# Swapping side chains on a minibinder for a lipoyl-binding domain

The surface this binder covers is a patch of short strands and connecting loops on a bacterial lipoyl-binding domain-containing protein. The binder is a helical chain of 64 residues. Every structure and binding effect described here is computed, and none is measured.

Target sequence: MSEEIKSPTFPESVADGTIANWVKKEGEAVSQDEVIAEIETDKVVLEVLAPSDGKISKIHKNEGDTVLSAELIGEFISGDSEELKTQTVEEEKPKETATDLESSQDNW

Starting binder: SRYYYLYVLRMLRRELRRVYRRYGAYYARYVMYYILRRLPMSPEMKNKLENIMEKLFEKLAAEN

Computed backbone of the complex, before any changes:
Amino acid sequence: MSEEIKSPTFPESVADGTIANWVKKEGEAVSQDEVIAEIETDKVVLEVLAPSDGKISKIHKNEGDTVLSAELIGEFISGDSEELKTQTVEEEKPKETATDLESSQDNW
Amino acid sequence: SRYYYLYVLRMLRRELRRVYRRYGAYYARYVMYYILRRLPMSPEMKNKLENIMEKLFEKLAAEN
Repeated sequence: MSEEIKSPTFPESVADGTIANWVKKEGEAVSQDEVIAEIETDKVVLEVLAPSDGKISKIHKNEGDTVLSAELIGEFISGDSEELKTQTVEEEKPKETATDLESSQDNW
Repeated sequence: SRYYYLYVLRMLRRELRRVYRRYGAYYARYVMYYILRRLPMSPEMKNKLENIMEKLFEKLAAEN
């Protein structure tokens, strides 16, 4: 399912912000409420959180671009439970598992 | 690290906006390169900062 990624609501004293950093890349799986981008304003750095488990399908606003409160900045494929739980399960992560498996488990 | 990068980015955006508006694009770029050259960052990170500052300058130029 495709959902919109929007900048957060800015405080009343902040008119706009700038995308400082995309913490996650297009196609990278993320969990709900995980930080996926950071927006620099004059007052505070605002974090953009994943609306659900899923992955970023497209980025509309790149680092350095100006964004307004609640503006569309990207698109998100809500990983149905399957993909997101697979990613959460992927925190078991082939990388971690492979690295640690050799070190001491299973008597190999 | 990322925290240092965000701090520097915030500082650069604020200062270079001010310099641009007061002294124009040429001097703002001069100041930008002067600072970037002295930052303890990888060339990749400096290039990222430079690209972001150029987008800021484009925005400022459009404001007239």

Each variant is compared with the working design, meaning the best one so far. At first this is the starting binder, which has no reliable modelled position on the target.

## 1. R10V

Q: Is R10V a predicted improvement or a regression?

A: A regression. The binder's first helix trades a long, positive arginine for a short, branched valine. Neither version docks convincingly, so no particular contact can be blamed.

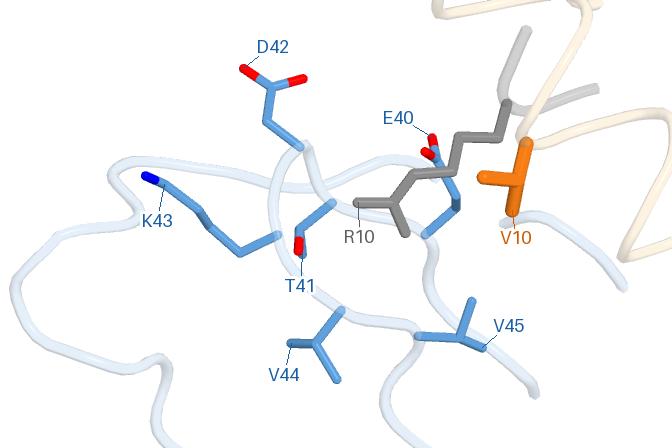
R10V near target E40 and D42 to V45, with the old side chain gray, the new one orange and target residues blue. Here and below, any dashes link polar atoms that lie close in one sampled model; only those that persist from model to model count as bonds in the text.

## 2. L9I and K55S

Q: How would predicted binding shift with L9I and K55S?

A: It would likely weaken. L9I moves a side-chain branch closer to the backbone of helix 1, while K55S removes a charge from helix 3. The placement stays uncertain, and the two effects cannot be separated.

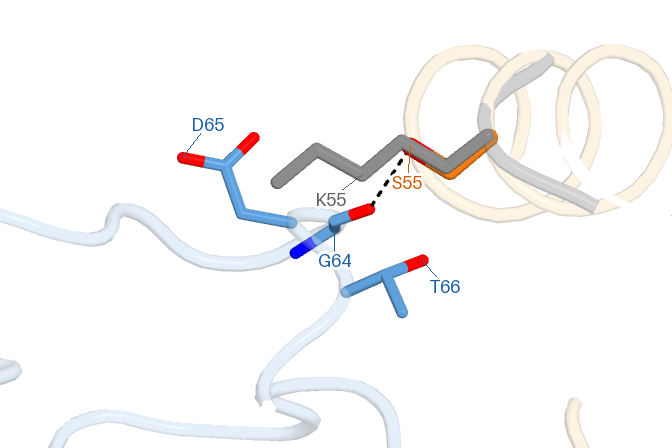
K55S near target G64, D65 and T66, with the old binder overlaid on the new pose.

## 3. R2A

Q: Would R2A be a gain or a loss for modelled binding?

A: A loss. Alanine strips both reach and positive charge from the start of helix 1. Either could matter, but there is no trustworthy pose to check.

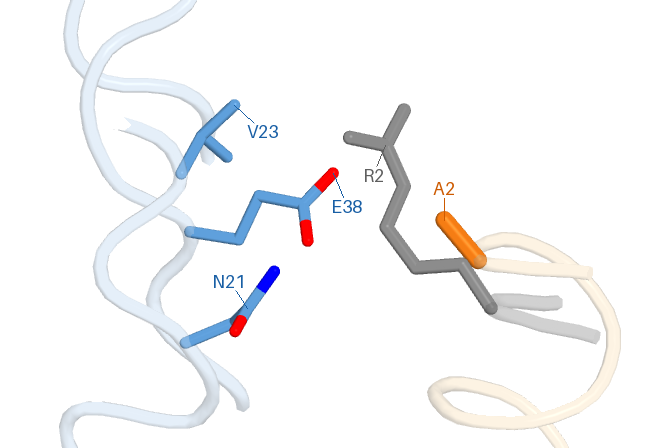
R2A near target N21, V23 and E38.

## 4. I52N

Q: True or false: with I52N, the binder is expected to bind less well than the working design.

A: True. A hydrophobic side chain in helix 3 becomes a polar amide. This might disturb packing, though neither model shows dependable contacts.

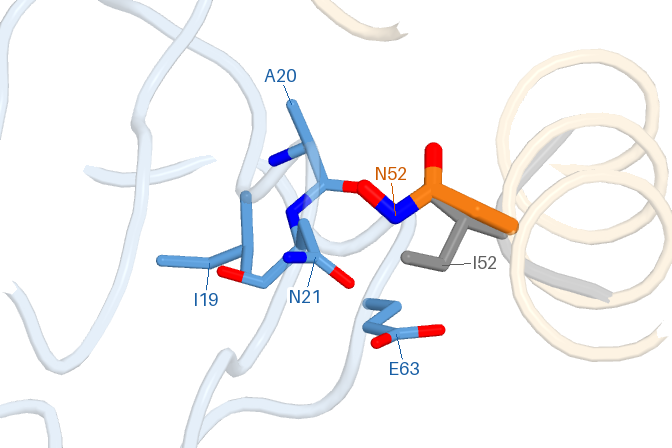
I52N near target I19 to N21 and E63, with the old binder overlaid on the new pose.

## 5. I52P

Q: True or false: I52P would cost the binder some predicted binding.

A: True, it loses ground. Proline lacks the backbone NH that helical hydrogen bonding needs, so it may distort helix 3. The docking remains too uncertain to confirm that.

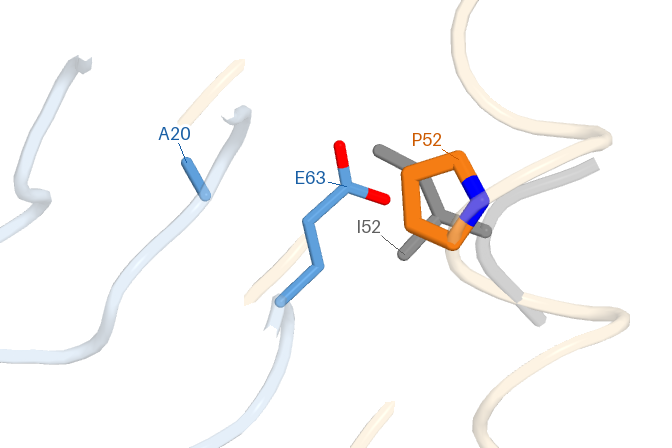
I52P near target A20 and E63, with the old binder overlaid on the new pose.

## 6. K55L

Q: For computed binding, is K55L a step forward or back?

A: A step back. Leucine suits a helix but has no charge. Losing a positive group could hurt against this acidic target, although no settled pose supports the idea.

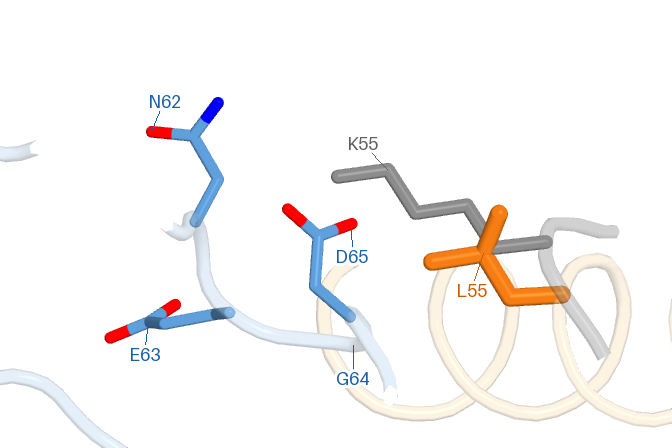
K55L near target N62 to D65.

## 7. L9P and I52V

Q: What would L9P and I52V do to predicted binding?

A: They would likely weaken it. Proline may kink helix 1, and valine shortens a hydrophobic side chain in helix 3. The binder still has no clear seat, and either swap could be responsible.

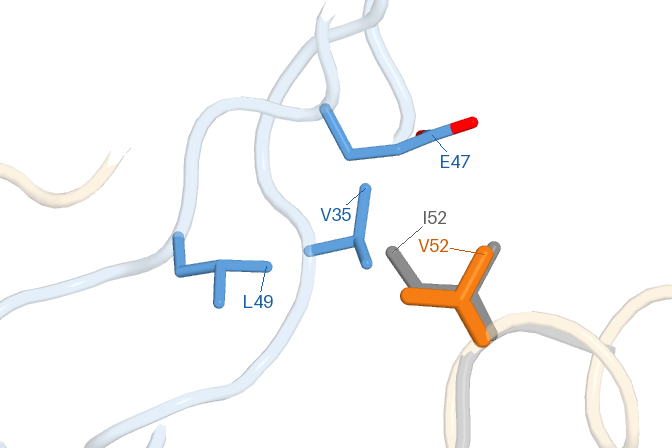
I52V near target V35, E47 and L49, with the old binder overlaid on the new pose.

## 8. R10I and R13V

Q: Do R10I and R13V add up to a predicted gain or a loss?

A: A loss. Two arginines about a turn apart on helix 1 become branched and hydrophobic. Reduced attraction to the target is plausible, but there are no reliable contacts to compare.

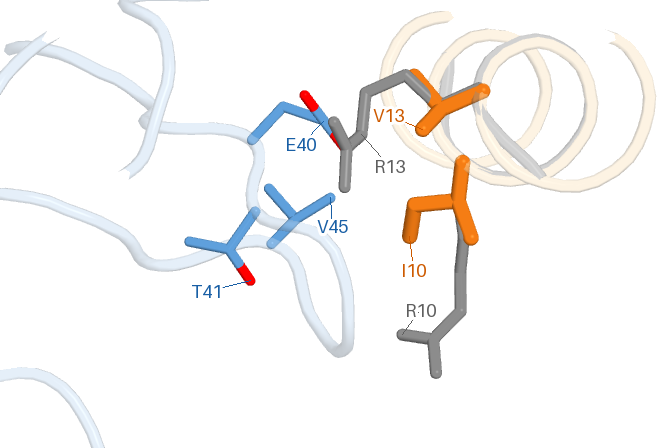
R10I and R13V near target E40, T41 and V45, with the old binder overlaid on the new pose.

## 9. K55N

Q: True or false: with K55N, modelled binding falls below that of the working design.

A: True. Asparagine is polar, but short and neutral, and the pose remains unresolved. Together with K55L, this hints that binder position 55 benefits from length or charge.

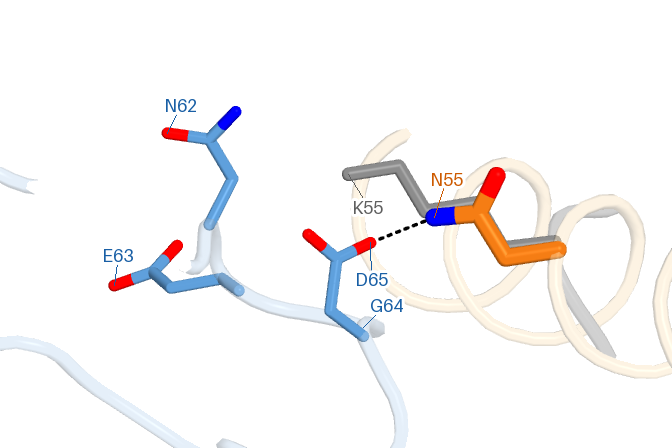
K55N near target N62 to D65.

## 10. R13N

Q: True or false: R13N is expected to sacrifice some binding.

A: True. This helix 1 position can still form hydrogen bonds but loses arginine's reach and charge. With neither version firmly placed, the cause stays open.

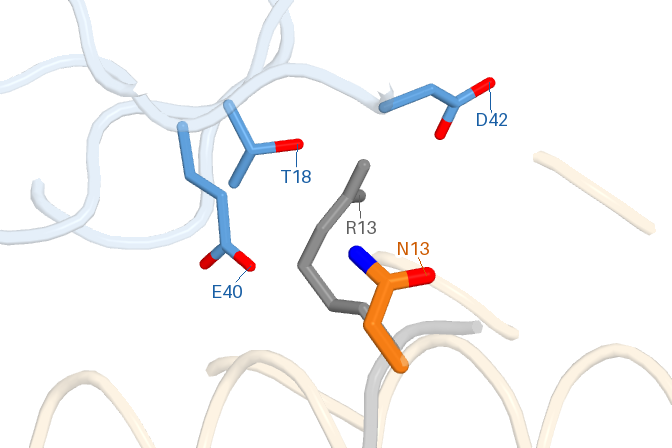
R13N near target T18, E40 and D42.

## 11. R2K

Q: Is R2K a computed improvement or a regression?

A: An improvement, and the binder now settles into a credible pose. Lysine keeps the positive charge at the start of helix 1 in a smaller end group. It only grazes target E38, too little to explain the change. R2K joins the working design.

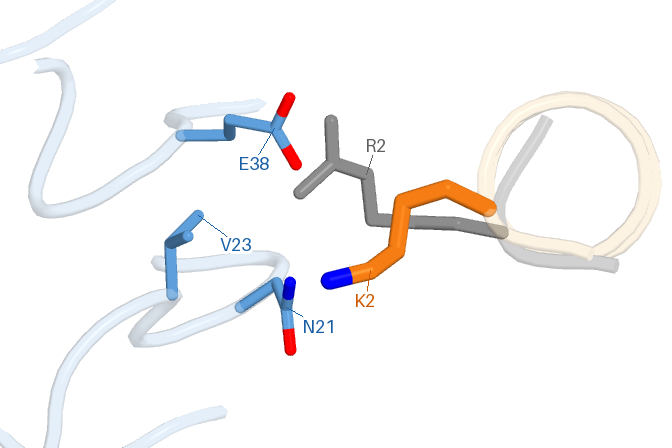
R2K near target N21, V23 and E38.

## 12. K55R

Q: How would predicted binding respond to K55R?

A: It would likely weaken sharply. In helix 3 of the working design, K55 forms a salt bridge with target D65, hydrogen-bonds to the backbone of target E63 and rests against G64 and D65. With arginine, no dependable pose survives. The charge is unchanged, so the bulkier end group may fit poorly in this setting. The working design stays as it is.

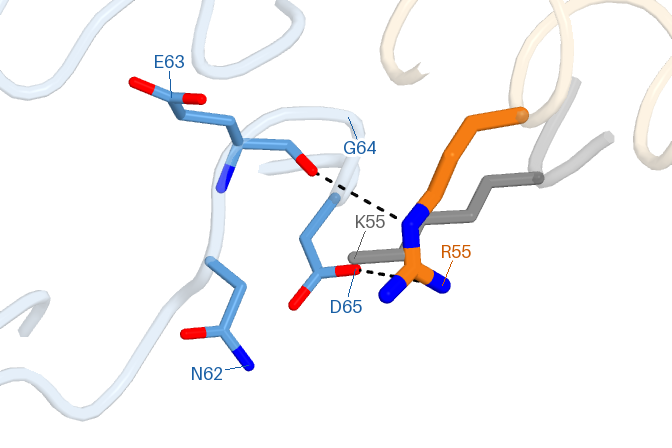
K55R near target N62 to D65.

## 13. K55R and L56F

Q: Would K55R together with L56F be a predicted gain or a loss?

A: A gain. R55 keeps lysine's salt bridge to target D65, its hydrogen bond to the target E63 backbone and its packing against G64, though it no longer packs against D65. Next door in helix 3, L56 had no consistent target contact, and F56 just brushes target D16 and T66.

Helix 1 also picks up packing: binder L9 against target T18, R10 against K43, and R13 against T41. Binder K48 loses its hydrogen bond to target N21.

Since K55R alone fares far worse, L56F makes the difference when arginine is present. The ring may adjust how the helices sit, as its own contacts are slight. L56F is not tested alone, and both swaps are carried forward.

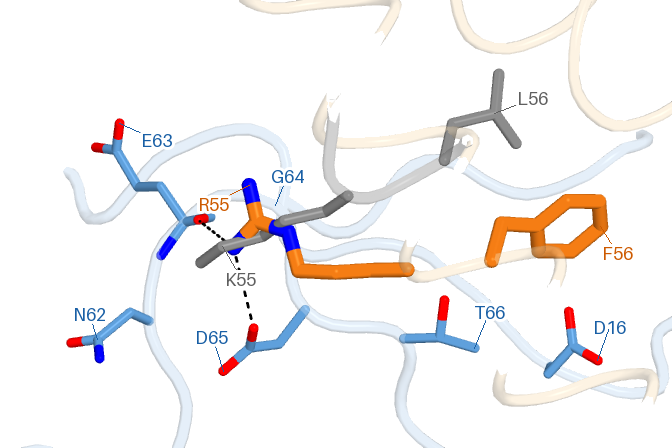
K55R and L56F near target D16 and N62 to T66.

## 14. R17N

Q: True or false: with R17N, the binder is predicted to hold the target less well.

A: True, and by a wide margin. From helix 1, R17 forms salt bridges with both D16 and D42, linking two target loops. Asparagine is neutral and probably too short to span them, and the model no longer places the binder reliably.

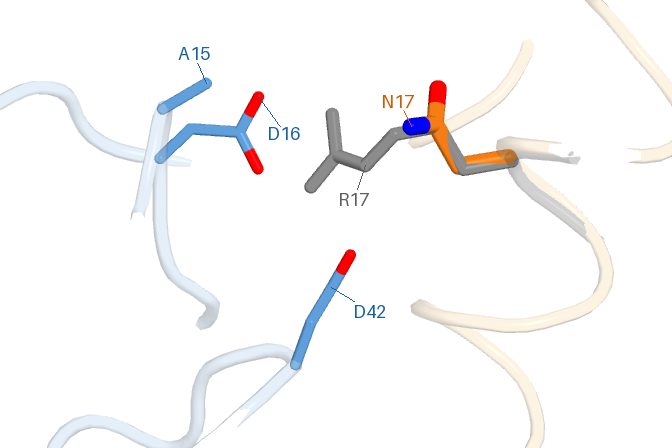
R17N near target A15, D16 and D42, with the variant overlaid on the earlier pose.

## 15. R17L

Q: True or false: R17L would give up some computed binding.

A: True, a great deal, and the pose again becomes uncertain. Leucine favors helices but cannot pair with target D16 or D42. Because a polar and a hydrophobic replacement both fare badly, arginine's charge and reach are the likely requirement. R17 stays.

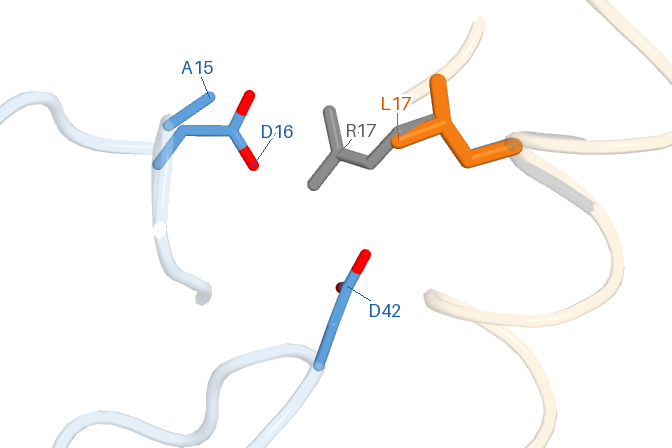
R17L near target A15, D16 and D42, with the variant overlaid on the earlier pose.

## 16. L9Y

Q: Does L9Y advance predicted binding or set it back?

A: It sets it far back. L9, in helix 1, nestles against target strand residues T18, A20 and E40, whereas the tyrosine variant finds no stable placement. The larger, rigid ring may not fit where leucine does. L9 is kept.

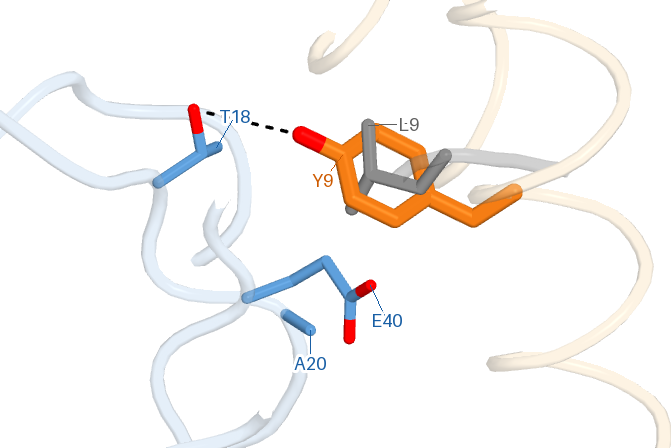
L9Y near target T18, A20 and E40.

## 17. K59H

Q: How would modelled binding shift with K59H?

A: It would probably strengthen greatly. K59, in helix 3, only rests against target T66. Histidine keeps that contact, and also packs against target D16 and hydrogen-bonds to it. Its compact ring seems to present a donor at a useful distance, letting helix 3 share an aspartate that helix 1 already holds. K59H enters the working design.

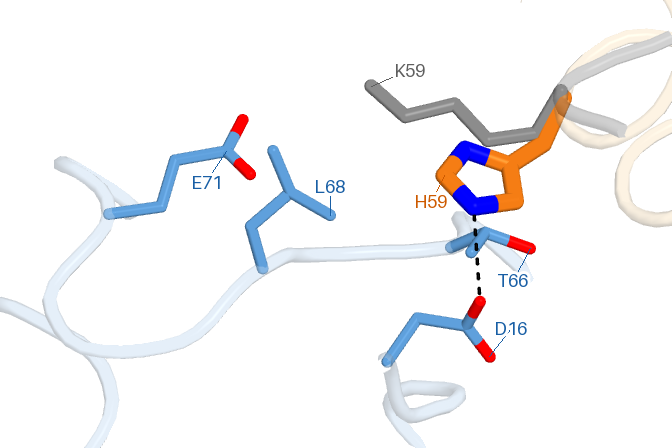
K59H near target D16, T66, L68 and E71.

## What this target wants

The best design carries R2K, K55R, L56F and K59H. It has a confidently modelled interface and is predicted to bind far better than the start.

Final binder: SKYYYLYVLRMLRRELRRVYRRYGAYYARYVMYYILRRLPMSPEMKNKLENIMERFFEHLAAEN

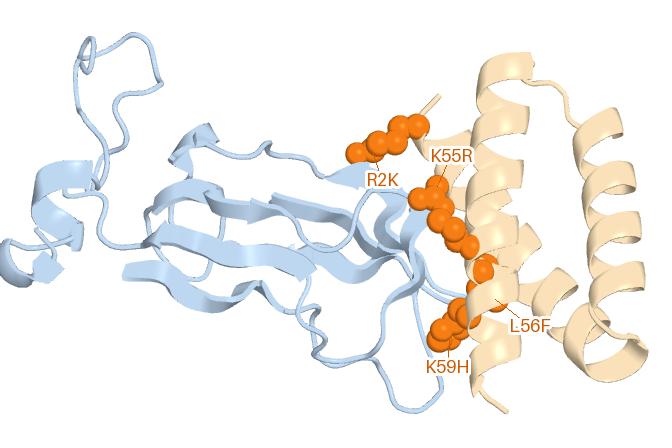
The final complex, with the target pale blue, the binder pale orange and side chains changed from the start as orange spheres.

The predictions favor long, positive side chains on helix 1, facing the target's acids. Binder R13 and R17 each form salt bridges with target D16 and D42, and R13 also hydrogen-bonds to T18 and the D16 backbone. Binder R10 pairs with target E40 and hydrogen-bonds to the K43 backbone, R14 leans on D42, and K2 now forms a salt bridge with E38. The hydrophobic contacts are modest: binder L9 lies against target T18, A20 and E40, with binder Y5 also on A20.

On helix 3, binder K48 pairs with target E63, I52 covers G64, and R55 engages D65 and the E63 backbone. Arginine at 55 is favored only alongside F56, although that ring is not among the final interface contacts. Position 59 prefers histidine to lysine, meeting target D16 and T66. The binder's own E63 lies near target D16, a possible repulsion that no variant tests.

The models argue most strongly against neutral replacements for binder R17, tyrosine at 9, and K55R on its own. More tentatively, since those variants never dock clearly, they discourage removing the charges at binder positions 2, 10, 13 and 55, or putting asparagine or proline at 52.